Improving a nanobody against a HicA family toxin

The target is a type II toxin-antitoxin system HicA family toxin from Lactobacillaceae.

Target sequence: MIKISSVEKLKAKFFKNPVAKDLKFNDAKKLLISYGCKLQNNSGGSHYAVTHINHSDTLILPKHTVPLKRYNIKQIRDFISDIENAEEEK

Starting nanobody: EVQLAESGGGLVEPGGSLRLSCAASGRTSSINYLGWGRQAPGKQRELVATINSQGDADYVDSVKGRFTISRDNAKNTVYLQMNSLKPEDTAVYYCNAIRVLRTGSLDISWGQGTQVTVSS

This is the structural model for those sequences.
């Protein structure tokens, strides 16, 4: 079975309200990669820089074993929305 | 709108190989996956292979080890290398672009299709 279903479930979960409390870094990584983002740990610490060719800003996400905070989820939503909207404005 | 243009289909003997190509243009930055599906006579269309922007591929079990999907991000082109072809691989092969909607549903755009026939 082709594994598109995990991204389907993740996207729905990242955008549903109230903000889910059990989404983790690897969940965000899977979703962001499906949009063509790159994730790099340039400093060697616990934080990753998220970039996209069509987005001038960099999103910083913590890699921890605990779930992502509400503000990280909202940042991810905004980053994805910006990518989607940039294509529509060409 | 995304435009998808396939090529590379044909007639081949069992055990042979074909390479399909598909160029994607238009609104491509919101596409989560590029891929291939197929529809055999009298059957429903099925997904065959998908690939994300990082090159991570996934396949239906019936083609694993025989088919390889790849992409050239600079050209927005996706390829399907089909080896060890069997008569049951006979189908119209469609390029697709898959967007995952915020509801978790898929929005799939399909190309025109290219016929692959595996017959002695």
């Amino acid at each position: 079975m082709i594994k598109i279903s995990s991204v389907e479930k993740l996207k729905a979960k990242f955008f549903k309200n109230p903000v889910a409390k059990d989404l983790k870094f690897n969940d965000a990584k899977k979703l962001l990669i499906s949009y063509g983002c790159k994730l790099q740990n340039n400093s060697g610490g616990s934080h990753y820089a998220v970039t996209h060719i069509n987005h001038s800003d960099t999103l910083i996400l913590p890699k921890h074993t605990v779930p992502l905070k509400r503000y990280n989820i909202k940042q991810i939503r905004d980053f994805i929305s910006d990518i989607e909207n940039a294509e529509e404005e060409k | 709108e995304v435009q998808l243009a396939e090529s590379g289909g044909g007639l081949v003997e069992p055990g042979g190989s074909l390479r399909l190509s598909c160029a994607a243009s238009g609104r491509t930055s919101s596409i989560n996956y590029l891929g291939w599906g197929r529809q055999a006579p009298g059957k429903q269309r099925e997904l065959v292979a998908t690939i994300n922007s990082q090159g991570d591929a996934d396949y239906v079990d019936s083609v694993k080890g025989r088919f390889t999907i790849s992409r050239d991000n600079a050209k927005n082109t996706v390829y399907l290398q089909m080896n060890s072809l069997k008569p049951e691989d006979t189908a119209v092969y469609y390029c697709n672009a898959i967007r995952v909607l915020r509801t978790g549903s898929l929005d799939i755009s399909w190309g025109q299709g290219t016929q692959v026939t595996v017959s002695s």

All structures and outcomes here are computed predictions rather than measurements.

The first step applies D58->S + Y59->L + R102->K to the nanobody, and predicted affinity is lower. Beforehand, D58 in CDR2 hydrogen-bonds to the backbone of target K3, Y59 only grazes the target, and R102 in CDR3 forms a hydrogen bond with target S81 and a salt bridge with E84. The variant cannot be placed reliably. Lysine keeps the charge but may fail to serve both partners, though the other swaps could be responsible. The starting design stays.

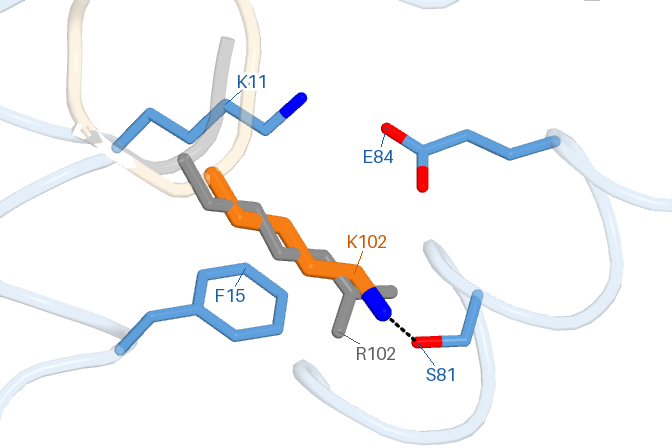
R102->K beside target K11, F15, S81 and E84, with the old side chain gray, the new one orange and target residues blue. Each close-up shows one of several predicted models, with close polar atoms joined by dashes; only those that persist from model to model count as bonds in the text.

Next, L106->F makes predicted binding much weaker and is dropped. The CDR3 leucine rests against target I4 and E8, while the variant has no dependable binding mode. Both side chains are hydrophobic, so the ring's bulk or shape is the likely problem.

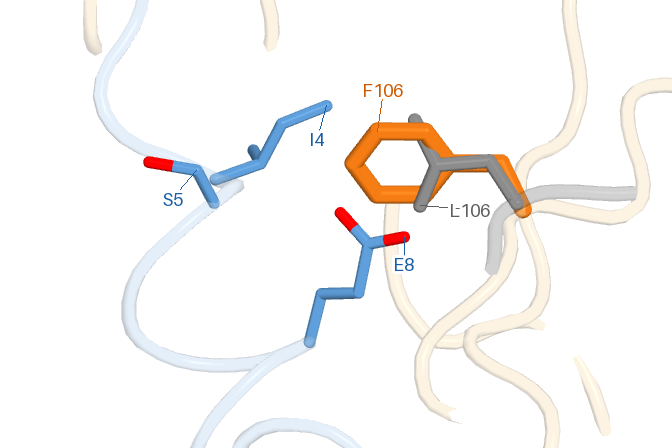
L106->F near target I4, S5 and E8.

With S29->G + N32->T in CDR1, predicted affinity is higher. S29 hydrogen-bonds to target E87, whereas glycine uses its backbone to bond with both H52 and E87. Like asparagine, T32 engages target S34, and it also reaches the backbone of I33. The nanobody shifts, bringing its L47 against target I2 and its N52 against target I33, while its V100 leaves target V7 and E8. Either swap may drive the gain, and both enter the best design so far.

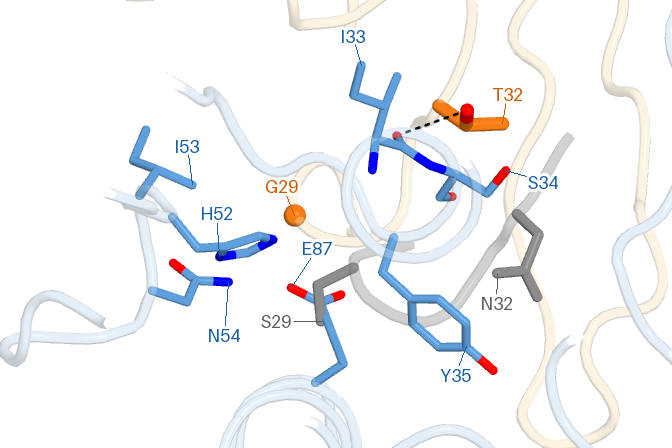
S29->G + N32->T with target I33, S34, H52 and E87.

The pair R27->F + Q54->R gives much lower predicted affinity. R27 in CDR1 hydrogen-bonds to the backbone of target E87 and E88, and Q54 in CDR2 to that of target L39. The variant's placement is uncertain, but a phenyl ring cannot donate such bonds, and arginine may fit poorly where glutamine sits. Neither swap is kept.

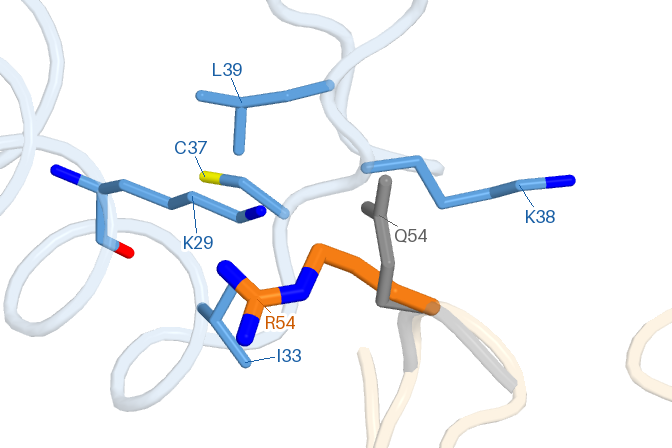
Q54->R overlaid on the earlier pose, near target I33, K38 and L39.

Y33->V, also in CDR1, leaves predicted binding much weaker. The tyrosine lies against target I4, and with valine no convincing complex emerges. A short, branched side chain probably cannot cover this hydrophobic spot as the ring does, so Y33 stays.

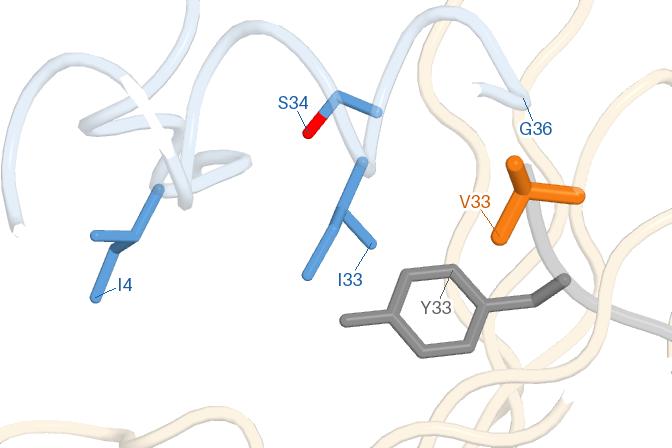
Y33->V beside target I4, I33, S34 and G36.

After G29->R + S30->R + V100->I, predicted affinity is much lower. In the best design so far, G29 and S30 both meet target E87, and V100 in CDR3 touches target S34 and Y35. Arginines might seem suited to a nearby glutamate, yet the variant has no reliable pose. Two long side chains may crowd CDR1, although no swap is isolated here. All three are discarded.

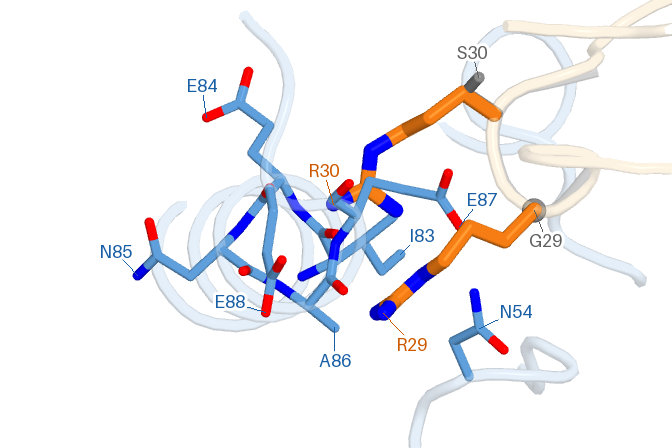
G29->R + S30->R overlaid on the earlier pose, near target N54, E84, E87 and E88.

In CDR3, I98->Y + V100->L + T103->S makes predicted binding stronger. Y98 takes over the contact with target I4, and L100 keeps target S34 and Y35 while extending to V7. Position 103 remains peripheral. Fuller hydrophobic packing plausibly outweighs the loop's lost backbone hydrogen bonds to target Y35, but the credit belongs to the set, which is carried forward.

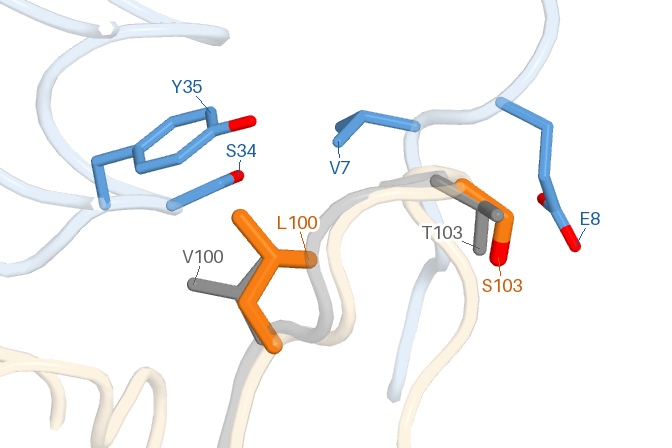
V100->L + T103->S with target V7, E8, S34 and Y35.

Predicted affinity is much lower with Y98->V + G104->L + L106->D. Before these swaps, Y98 leans on target I4, L106 on target S6, and G104 pairs backbone to backbone with target V7. Afterward the binding mode is unclear. Lost packing, or a side chain where glycine allows a close approach, could explain this, and the set is dropped.

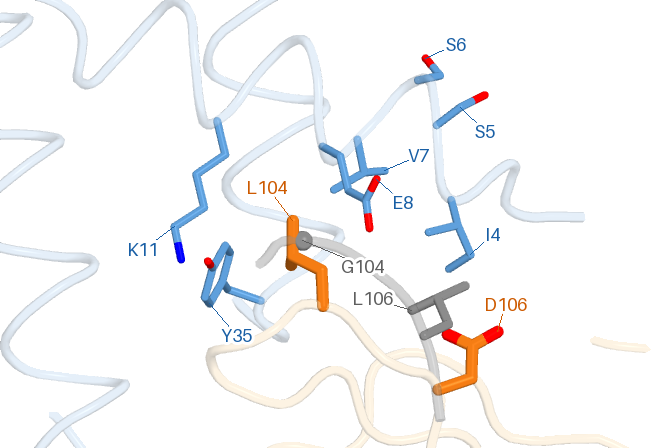
G104->L + L106->D near target I4, S6, V7 and E8.

T32->E + G104->Y + L106->H yields much weaker predicted binding. It alters the same CDR3 stretch along target S6 and V7, and puts a long acidic side chain where T32 bonds to the backbone of target S34. Without a trustworthy pose, crowding in either loop is only a guess. The best design so far is unchanged.

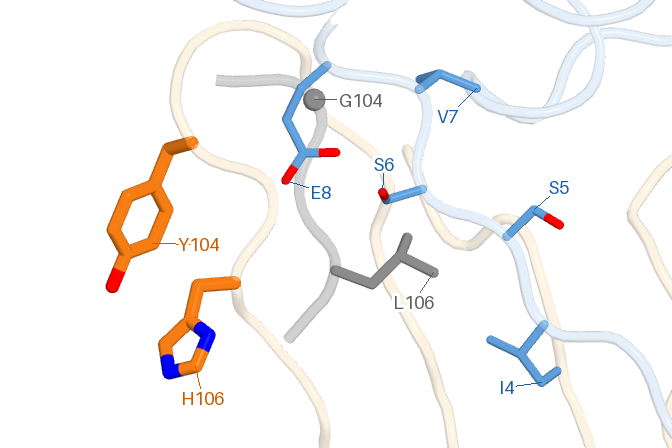
G104->Y + L106->H overlaid on the earlier pose, near target S6, V7 and E8.

When G29->R is made alone, predicted affinity is lower. Arginine lies against target N54 and E87, but the backbone hydrogen bonds to target H52 and E87 disappear, and nanobody Q54 loses its packing with target L39. The new contacts apparently do not repay those losses, so glycine stays.

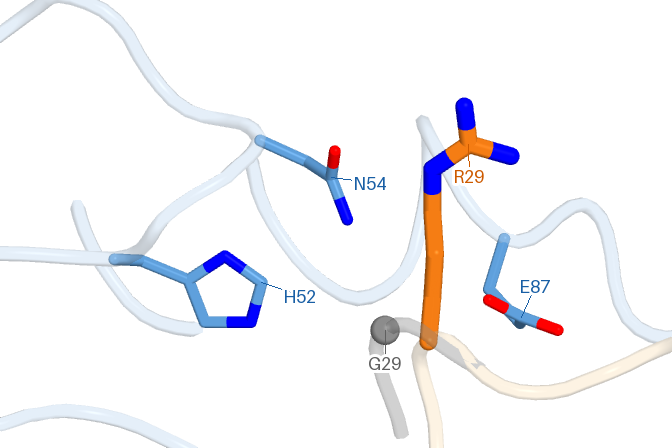
G29->R beside target H52, N54 and E87.

With Y33->H, predicted binding is much weaker. Histidine still touches target I4, though nanobody T32 loses its hydrogen bond to target S34. Together with the valine result, this suggests that the site needs tyrosine's larger ring or its hydroxyl, beyond simple contact with I4. The swap is rejected.

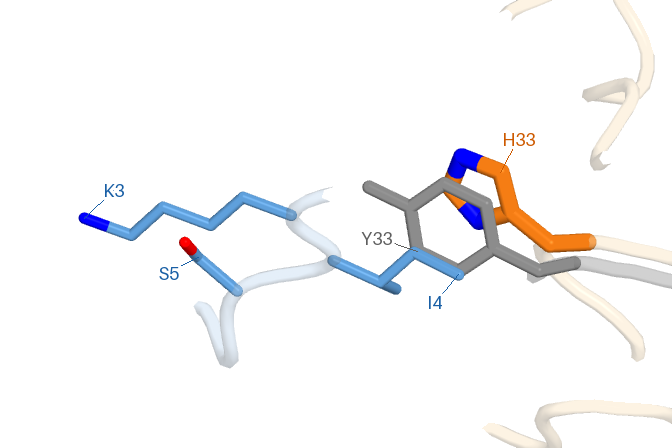
Y33->H near target K3, I4 and S5.

The swap T32->S gives much higher predicted affinity and joins the best design so far. Both residues sit against target S34 and hydrogen-bond to its backbone, so the contacts do not explain the gain. Serine keeps the hydroxyl and sheds a methyl group, which may ease a tight fit.

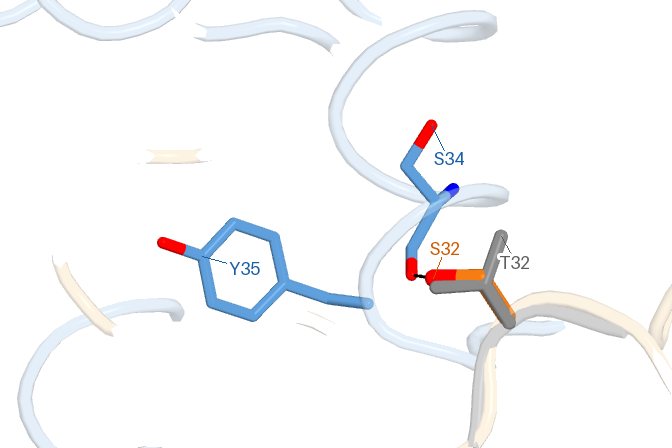
T32->S beside target S34 and Y35.

Following S30->G + L100->V + S103->D, predicted binding is much weaker. G30 only brushes target E87, which serine packs against, and V100 gives up leucine's close fit with target V7, S34 and Y35. D103 finds no steady partner, and nanobody D58 loses its bond to target K3. This fits a benefit from leucine's reach without proving it, and none of the swaps is retained.

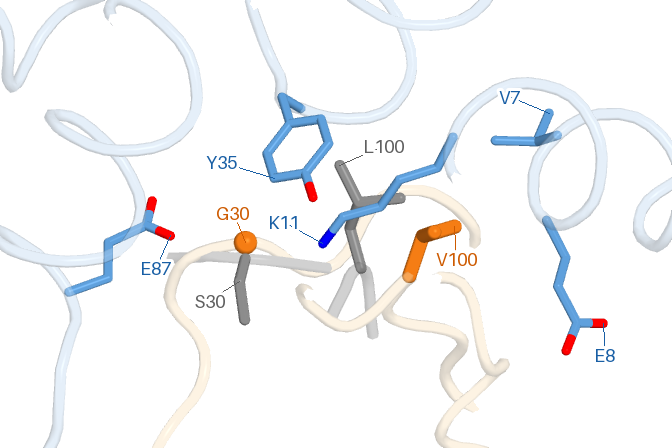
L100->V + S30->G, with the old binder overlaid on the new pose, near target V7, Y35 and E87.

G29->Y makes predicted affinity higher and is carried forward. Tyrosine preserves the backbone hydrogen bonds to target H52 and E87 while adding packing against N54, A86, E87 and K90. Nearby, nanobody G26 gains a backbone bond to target K90, and R27 a salt bridge to target E88. Set beside arginine, this suggests that a large side chain helps here provided the backbone bonds survive.

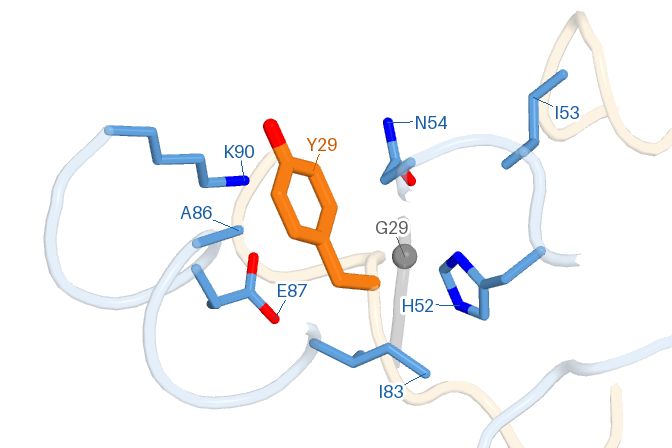
G29->Y among target H52, N54, A86, E87 and K90.

For Q54->V, predicted binding is much weaker. Glutamine stretches along target I33, K38 and L39 and hydrogen-bonds to the L39 backbone, in a strand. The variant cannot be positioned with confidence, plausibly because valine lacks both the reach and the amide. Q54 remains.

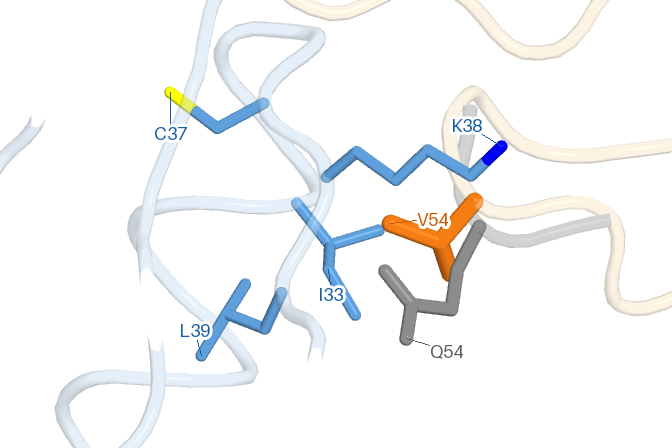
Q54->V overlaid on the earlier pose, near target I33, K38 and L39.

Combining Y29->F + T50->K + L106->S gives much lower predicted affinity, and the set is dropped. Phenylalanine reproduces tyrosine's contacts, which points toward the other swaps. K50 in CDR2 loses threonine's packing against target I2 and I4, a hydrophobic patch that probably disfavors a charge, and S106 loses hold of target S6. Hydrogen bonds from nanobody Y33 and D58 to the target backbone vanish too.

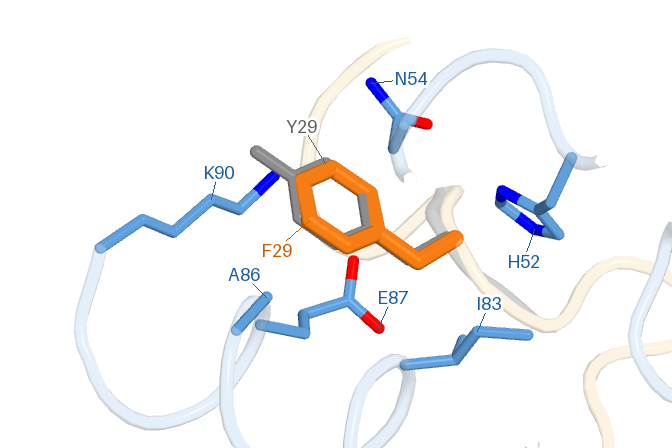
Y29->F among target H52, N54, A86, E87 and K90.

The best design overall carries S29->Y + N32->S + I98->Y + V100->L + T103->S, and its predicted binding is much stronger than that of the start.

Final nanobody: EVQLAESGGGLVEPGGSLRLSCAASGRTYSISYLGWGRQAPGKQRELVATINSQGDADYVDSVKGRFTISRDNAKNTVYLQMNSLKPEDTAVYYCNAYRLLRSGSLDISWGQGTQVTVSS

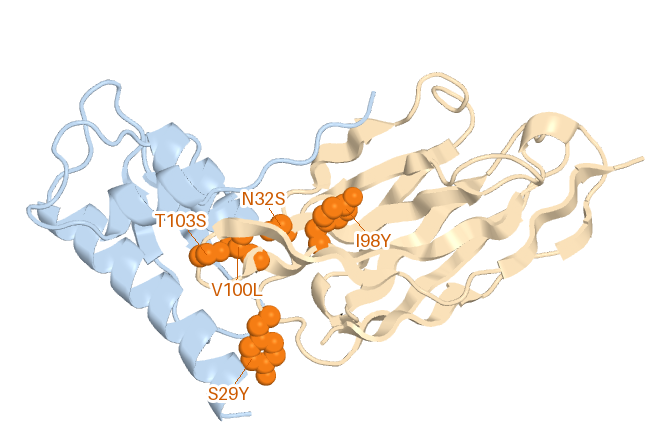
The final complex, with the target pale blue, the nanobody pale orange and side chains that differ from the start as orange spheres.

Against this target, the predictions favor a binder that combines hydrogen bonds to the target backbone with well-sized packing groups. The clearest gains lie in CDR1: a small serine at 32 against target S34, and tyrosine at 29, lying against target N54, A86 and K90 while its backbone holds H52 and E87. Single swaps also support keeping tyrosine at 33 over target I4, glutamine at 54 along target L39, and leucine at 106 beside the target's N-terminal stretch.

Less directly, grouped swaps favor Y98 and L100 on the hydrophobic surface of target I4, V7 and Y35, along with an uncharged T50, glycine at 104, and D58 and R102 facing target K3 and E84 respectively. The predictions disfavor arginine at 29, smaller residues at 33, valine at 54 and phenylalanine at 106, and they suggest caution with added bulk or charge wherever the two backbones come close.